Designing a minibinder against a polymerase beta nucleotidyltransferase domain

The surface to be covered is a patchwork of helices, strands and loops on a polymerase beta nucleotidyltransferase domain-containing protein from Betaproteobacteria. It mixes aromatic and aliphatic side chains with small polar residues and a few charges.

Target sequence: MIDDGLFDAIKRLREWAQARPHVRRLWVYGSRLKGVQRTDSDIDIAMEIDPVGNDETARDSWGCHRTEWETEMTALVPYEVHLQDYDLTNPTSRVVTYIGCCAALVYQRDDVAGG

Starting minibinder, 94 residues: SIAGLFLKFLALQRDQKNAESIATLDQIIAEIRKSKMSEKDKSETIYHLEEIKANAQKIGAIKQSLENFKEIMAHKSKIHDHYEKAIKIVVAAQ

Predicted starting complex, target first:
Amino acid sequence: MIDDGLFDAIKRLREWAQARPHVRRLWVYGSRLKGVQRTDSDIDIAMEIDPVGNDETARDSWGCHRTEWETEMTALVPYEVHLQDYDLTNPTSRVVTYIGCCAALVYQRDDVAGG
Amino acid sequence: SIAGLFLKFLALQRDQKNAESIATLDQIIAEIRKSKMSEKDKSETIYHLEEIKANAQKIGAIKQSLENFKEIMAHKSKIHDHYEKAIKIVVAAQ
Repeated sequence: MIDDGLFDAIKRLREWAQARPHVRRLWVYGSRLKGVQRTDSDIDIAMEIDPVGNDETARDSWGCHRTEWETEMTALVPYEVHLQDYDLTNPTSRVVTYIGCCAALVYQRDDVAGG
Repeated sequence: SIAGLFLKFLALQRDQKNAESIATLDQIIAEIRKSKMSEKDKSETIYHLEEIKANAQKIGAIKQSLENFKEIMAHKSKIHDHYEKAIKIVVAAQ
């Protein structure tokens, strides 16, 4: 059974993402996927985005907004959110390999094709 | 190409298309066997890919849901080093 606190946190993060058209996907990964031997104070979240507004690239949007997004998400949950950018164009990144093998998809925008 | 098939595999895993991702792994393994990679690199890469495939088959037998999140998490966490090693070898071979 999923811990009720984690389940509630995931629901709140889904609502945060649903309000933001640039968010394509969210995943939970890291210590939450390895099992809990002690109370954790943080949660690792990966996010895939479209560029925000008139930004040329998703990388530009991350540079402008990462701290704001992390702060907003942390305010919604009883954990410190560590937010990571997902970028499939860098297939050797630890985030891409974790998402490929070691993460749970918790939000996907309705118009995102499943491939 | 092998690199192209790996990108397809990673995209299918991102999209939680488990059966298609397993089929793509079989294609990658077949292409590695036919390639000019050294026999050592072939053996090491195929070993890691077979571990990834076995793990994906175990996860495919588990209903994908938030209720099974912890069980899925335990299986996925064991395989990260295999993904890293296989991807790095394949990228270096291109």

The target's helices supply F7, L33, K34 and the stretch from V96 to C101. Its strands supply R25, W27, E48, A104 and L105, and its loops add M1, I2, Y86, L88 to T92, C102 and A103.

All structures and outcomes here are computed predictions, with no affinity measurements behind them. Each variant carries swaps in the binder and is compared with the template, the best design so far. The first template is the starting design, which the model cannot place reliably on the target.

The first variant combines Q16N, in a loop, with E84A, in helix 4, and underperforms in silico. One swap shortens an amide side chain and the other removes a negative charge. Neither design has a dependable position on the target, so contacts cannot explain the decline.

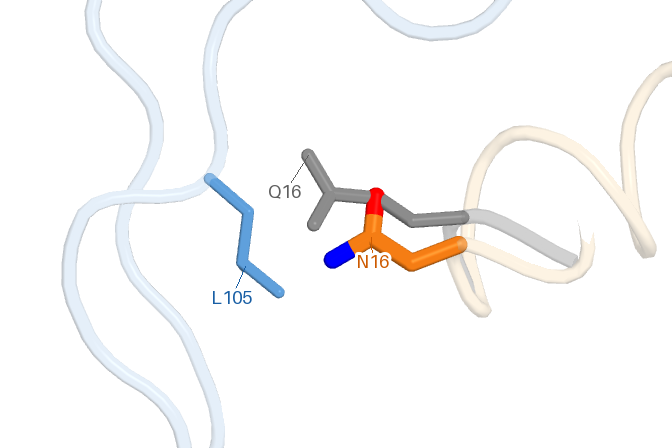
Binder swap Q16N beside target L105, with the old side chain gray, the new one orange and the target blue. Each close-up shows one of several predicted models, with close polar atoms joined by dashes; some don't hold up in repeat predictions, and the text doesn't count them.

With D15H in helix 1 and Y83V in helix 4, computed binding goes down. A carboxylate becomes an imidazole, and a large aromatic residue becomes a small branched one. The placement remains uncertain, leaving no interaction to blame, and the template stays.

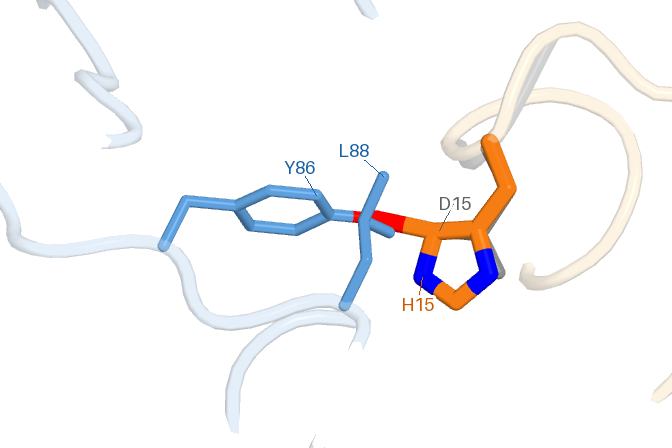
D15H with target Y86 and L88, the old binder laid onto the new pose.

L10M in helix 1 and S77T in helix 4 make the design less likely to bind, by the model. Methionine is more flexible than leucine, while threonine adds a methyl group to serine. These mild changes produce no settled binding mode and are dropped.

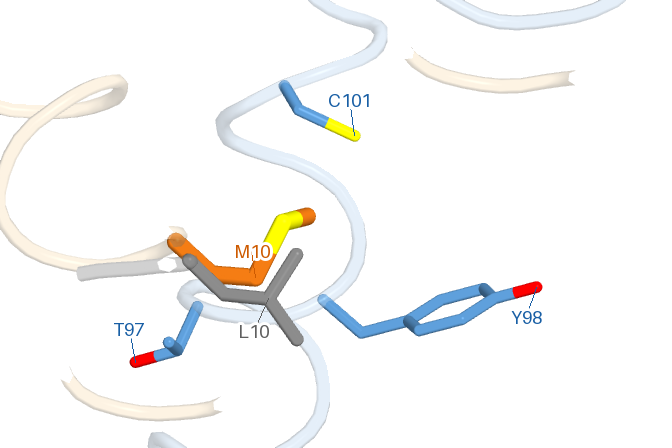
L10M with target T97, Y98 and C101, the old binder superposed on the new pose.

Pairing Q16D in the loop with K76Y in helix 4 is predicted to destabilize the complex. Both swaps make the binder's net charge more negative, but without a trustworthy structure there is no telling whether charge is the cause. The starting design remains the template.

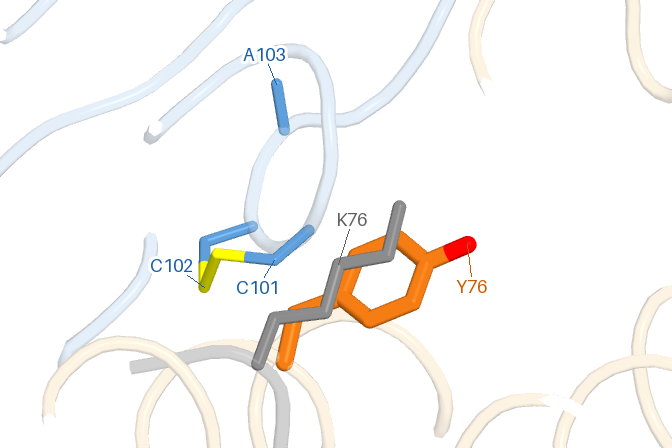
K76Y beside target C101, C102 and A103.

Q13R in helix 1, together with I79M in helix 4, far outperforms the template in silico. The binder now takes a well-defined position with both helices against the target. Its R13 lies against target G100, where the absence of a side chain may leave room for a long neighbour, and its M79 grazes target C101. Arginine and methionine both suit helices, which could help to shape the binding face. Still, these modest contacts do not fully explain so large a gain, and neither swap can be credited alone. Both enter the template.

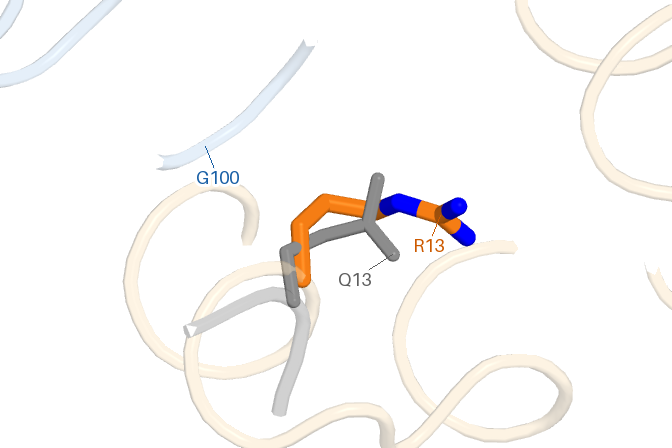
Q13R beside target G100.

When R14Y in helix 1 is combined with Q16N in the loop, computed binding goes down sharply. In the template, binder R14 rests against target W27, Y86 and I99, despite the like charge of target R25 nearby, while binder Q16 only brushes target L105. The variant loses its defined placement. Arginine offers a flexible stem and a flat, charged tip that suits aromatic neighbours, and that fit may be worth more than relief from repulsion. Both swaps are discarded.

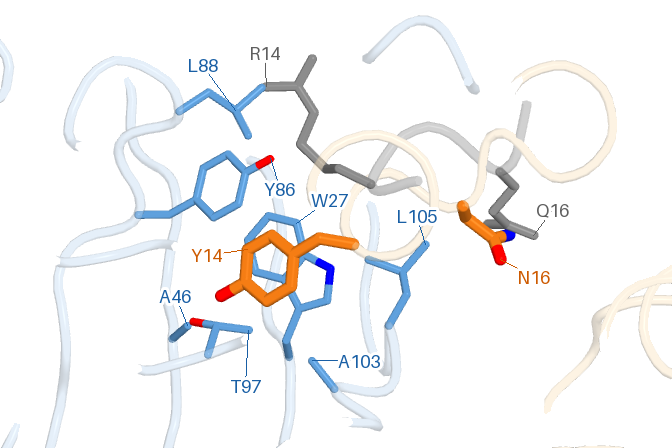
R14Y and Q16N with target residues including W27, Y86, L88 and L105.

A variant carrying K17G in the loop and V91T in helix 4 is much less likely to bind, by the model. Binder K17 has a glancing contact with target G115 that glycine does not keep, and binder residue 91 skims target T92 before and after. Such small differences do not account for the drop. Glycine may loosen the loop and threonine may weaken the helix, but both ideas are conjecture. The template is retained.

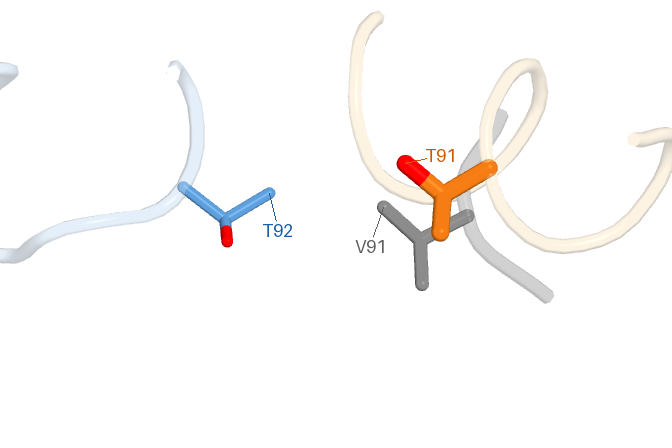
V91T beside target T92.

Y83R and I87S, both in helix 4, are predicted to destabilize the complex severely. In the template, binder Y83 hydrogen bonds to the backbone of target P91 and leans on target T97 and C101, while binder I87 lightly meets target P91 and T92. Afterwards the binder has no reliable placement. Tyrosine holds its hydroxyl at the end of a rigid ring, a geometry that arginine probably cannot copy, and serine gives up nonpolar surface nearby. Neither swap is kept.

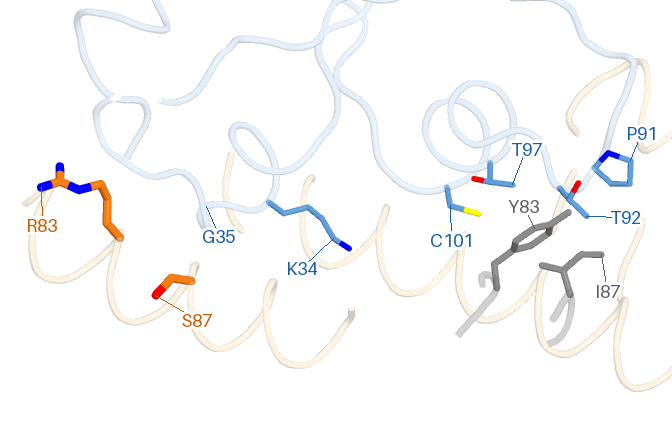
Y83R and I87S with target residues including P91, T92, T97 and C101, the variant laid onto the template's pose.

Two helix 1 swaps, L7Y and R14A, together underperform by a wide margin in silico. Binder L7 nestles against the target loop from L88 to P91, and binder R14 covers target W27, Y86 and I99. With both replaced, the model finds no convincing arrangement. Tyrosine may be too bulky for the loop, and alanine is probably too short to reach the aromatic patch.

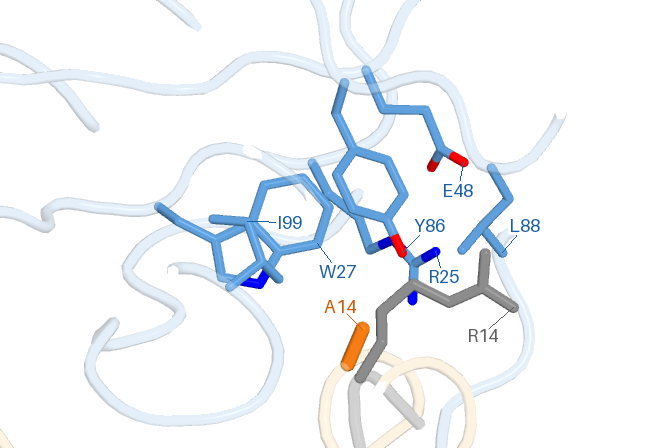
R14A with target R25, W27, E48, Y86, L88 and I99.

On the same template, L7Y in helix 1 with D81Y in helix 4 sends computed binding far down. Binder D81 forms a salt bridge with target K34, which neutral tyrosine cannot replace, and the leucine against target L88 to P91 is exchanged again. The binding mode becomes uncertain. L7Y now appears in two poor variants, but each partner swap also removes a contact, so its own cost is unknown.

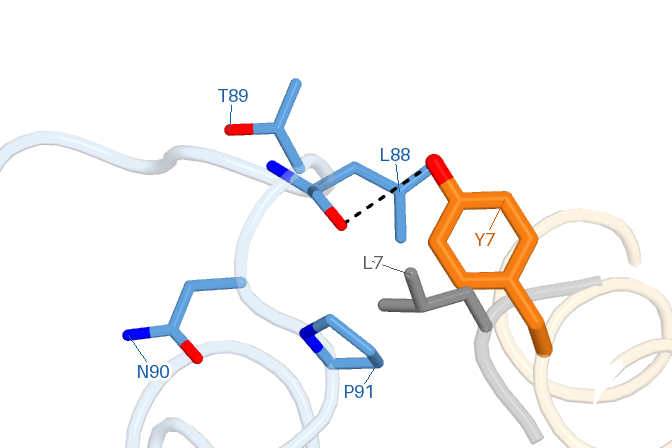
L7Y beside target L88, T89, N90 and P91.

R14H in helix 1 and D81E in helix 4 leave the design far less likely to bind, by the model. No dependable complex remains. Histidine is shorter than arginine and mostly neutral, so it may fail to span target W27, Y86 and I99. Glutamate keeps the charge that pairs with target K34 but carries it one carbon farther out. Conserving that charge is not enough to preserve the prediction here, and the template stands.

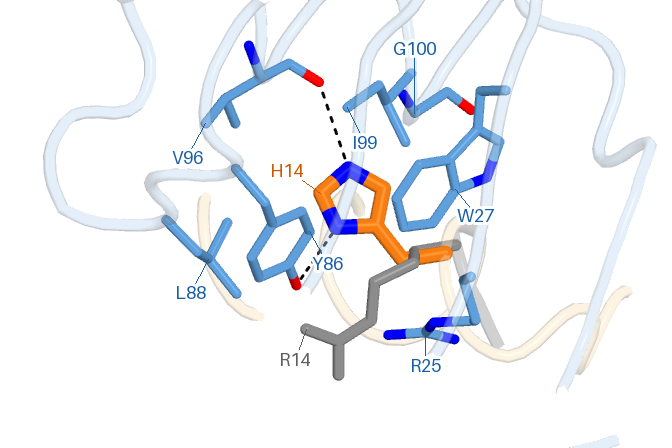
R14H with target residues including R25, W27, Y86 and I99.

The combination of R14F in helix 1 and H80E in helix 4 is predicted to destabilize the complex greatly. Binder H80 hydrogen bonds to target K34 and sits among target T97, Y98, C101 and C102. Glutamate might seem a natural partner for that lysine, but it lacks a ring, and partly burying its charge could be costly. At binder position 14, phenylalanine offers target W27 and Y86 a ring without arginine's reach or polarity. The variant cannot be placed with confidence and is set aside.

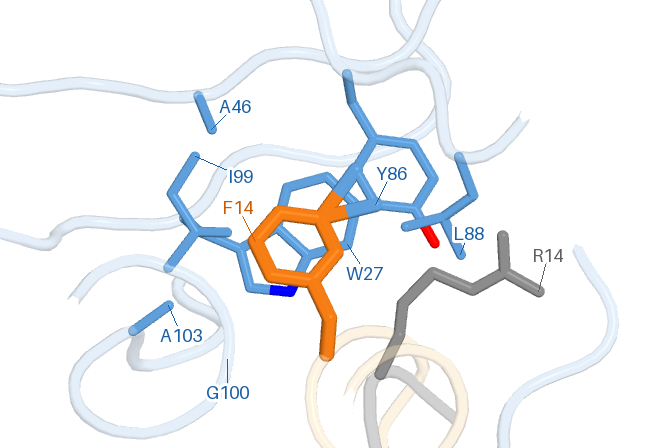
R14F with target residues including W27, Y86, L88 and I99.

With A54S in helix 3 and S77A in helix 4, computed binding goes up sharply. Binder residue 54 has no consistent target contact in either form, and binder residue 77 lies against target K34 in both. The differences appear elsewhere: binder H80 adds close packing to its hydrogen bond with target K34, binder R14 settles against target R25, and binder L10 loses contact with target G100. Alanine favors helices more than serine does, and its methyl group suits the hydrocarbon stem of lysine, so it may seat helix 4 better. An indirect contribution from A54S cannot be excluded. Both swaps join Q13R and I79M in the template.

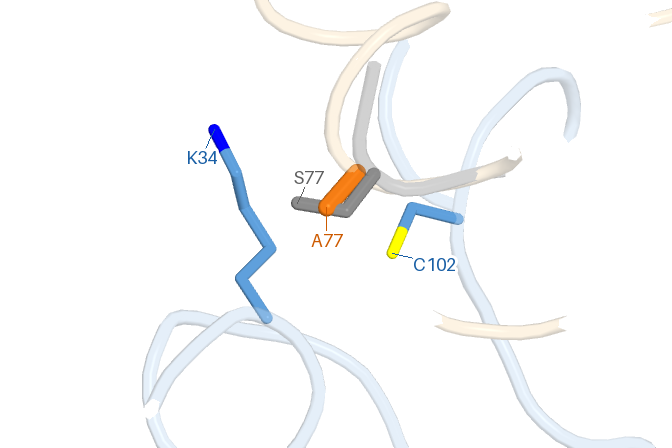
S77A with target K34 and C102.

Against this template, D15Q in helix 1 with Y83M in helix 4 underperforms badly in silico. Glutamine removes the charge through which binder D15 forms a salt bridge with target R25. Methionine could offer nonpolar surface to target T97 and C101, but it has no hydroxyl for the backbone of target P91. The binder's position is no longer clear, plausibly because each contacting helix loses a polar anchor.

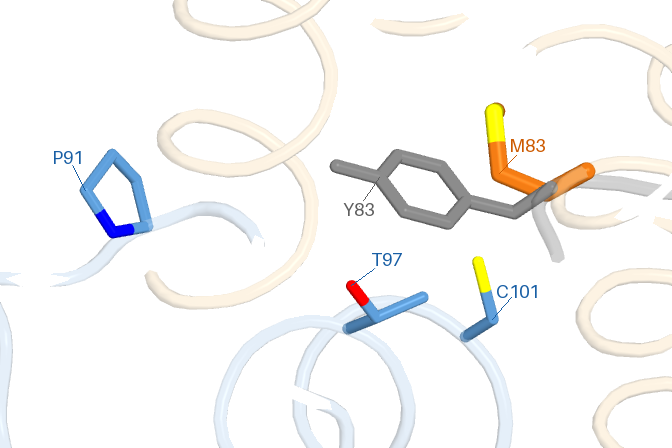
Y83M with target P91, T97 and C101.

F69L and H80Y, both in helix 4, give a design that is much less likely to bind, by the model. Binder F69 covers target I2 and A104, a nonpolar patch that the smaller leucine may fill less well. Binder H80 is surrounded by target K34, T97, Y98, C101 and C102, where tyrosine may be too long to fit and keep the hydrogen bond. The variant has no secure placement with which to check these ideas, and it is dropped.

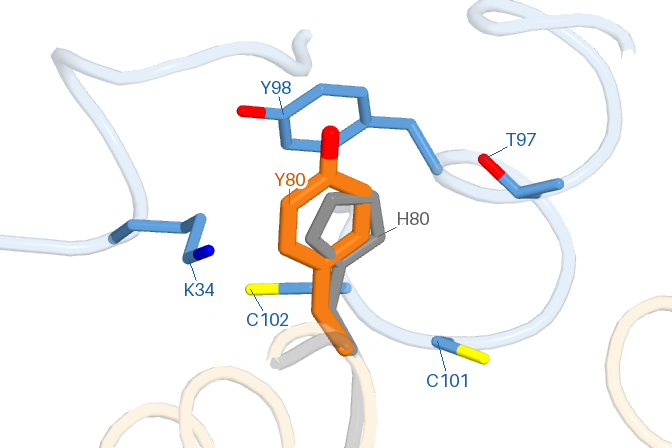
H80Y with target K34, T97, Y98, C101 and C102, the variant superposed on the template's pose.

Computed binding falls steeply with L10A in helix 1 and K70Y in helix 4. In the template, binder L10 contacts target P91 and V96, and binder K70 lies along target M1. Alanine removes most of a hydrophobic side chain, while tyrosine puts a rigid ring in place of an adaptable chain. Either could explain why the model no longer settles on a binding mode. The template is unchanged.

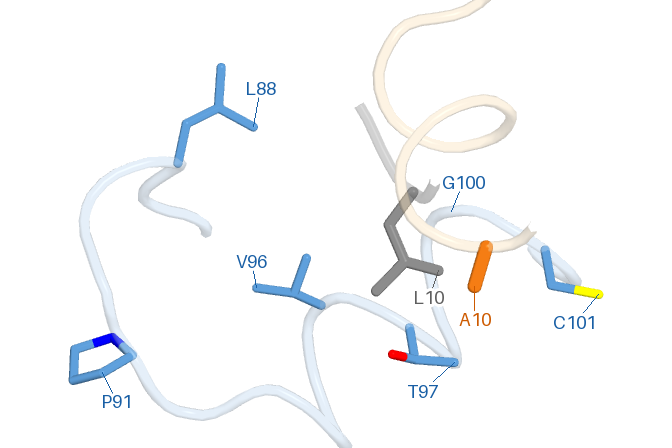
L10A with target residues including L88, P91 and V96.

L7F and R14A, both in helix 1, are predicted to destabilize the complex strongly. In the current template, binder R14 touches target R25, W27, Y86 and I99 and hydrogen bonds to that tyrosine, a role alanine cannot fill. Phenylalanine keeps binder position 7 hydrophobic but presents a different shape to target L88 through P91. The placement becomes unreliable, as in every variant that replaces binder R14. That pattern suggests the arginine matters, although it is never swapped alone.

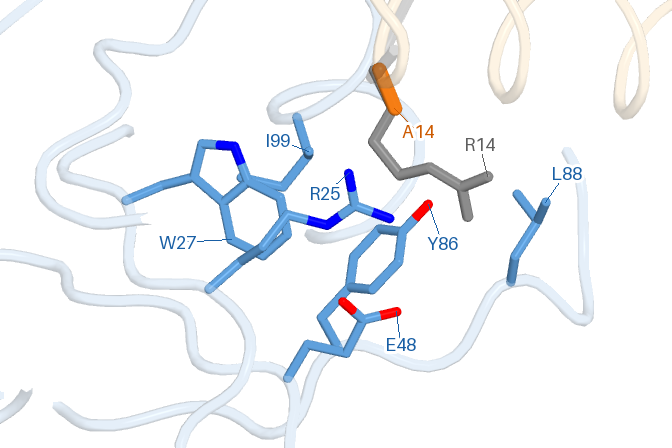
R14A with target residues including R25, W27, Y86 and I99, the variant laid onto the template's pose.

A variant with A77V and M79V, both in helix 4, greatly underperforms the template in silico. Binder V77 still meets target K34, binder V79 makes fuller contact with target C101 than methionine does, and binder L10 regains target G100. However, target K34 loses both its hydrogen bond with binder H80 and its salt bridge with binder D81. The branched valine at position 77 may nudge the lysine away from these partners, and both valines are less suited to a helix than the residues they replace. The added packing apparently does not repay these losses, and neither swap is kept.

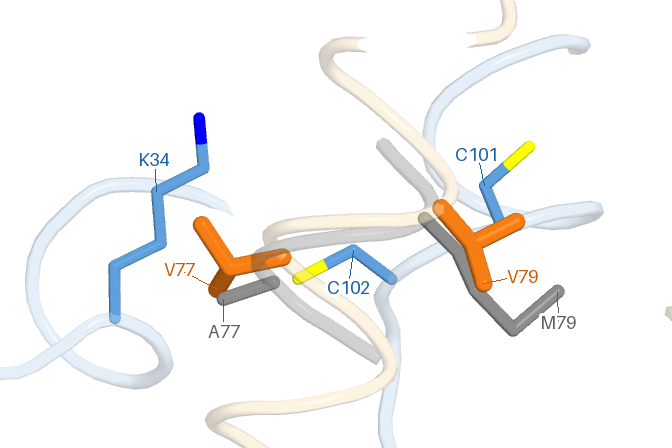
A77V and M79V with target K34, C101 and C102.

The best design overall carries Q13R, A54S, S77A and I79M. It far outperforms the starting design in silico, and its interface is predicted with confidence.

Final sequence: SIAGLFLKFLALRRDQKNAESIATLDQIIAEIRKSKMSEKDKSETIYHLEEIKSNAQKIGAIKQSLENFKEIMAHKAKMHDHYEKAIKIVVAAQ

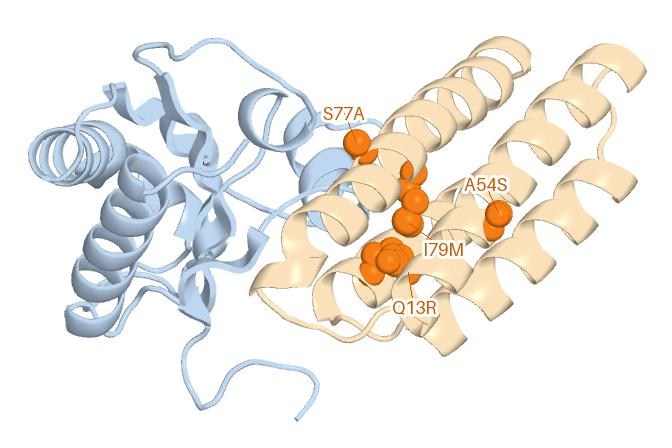
The final complex, with the target pale blue, the binder pale orange and the side chains that differ from the start as orange spheres.

The predictions favor a binder that lays two helices across this surface. On helix 1, they favor hydrophobic side chains at binder F6, L7 and L10, gathered around target P91, and arginine at position 13 over target G100. Binder R14 supplies a long, hydrogen-bonding side chain for the patch at target W27, Y86 and I99, and binder D15 supplies a negative charge for target R25.

On helix 4, binder L66, F69 and M73 provide nonpolar cover for target F7, I2 and L33 respectively, while binder K70 and K76 lie against target M1 and C102. Binder Y83 brings a ring and a hydroxyl that reaches the backbone of target P91. Around target K34, the favored arrangement is a small alanine at binder position 77, a hydrogen-bonding histidine at 80 and an aspartate at 81, with methionine at 79 near target C101.

The predictions disfavor aromatic residues at binder position 7, alanine at 10, replacement of R14, H80 or Y83, loss of the charge at 15 or 81, and valines at 77 and 79. Even the peripheral pair K17G and V91T is costly in the model. Because all swaps come in pairs, these preferences are inferences, best supported where different variants at one position agree.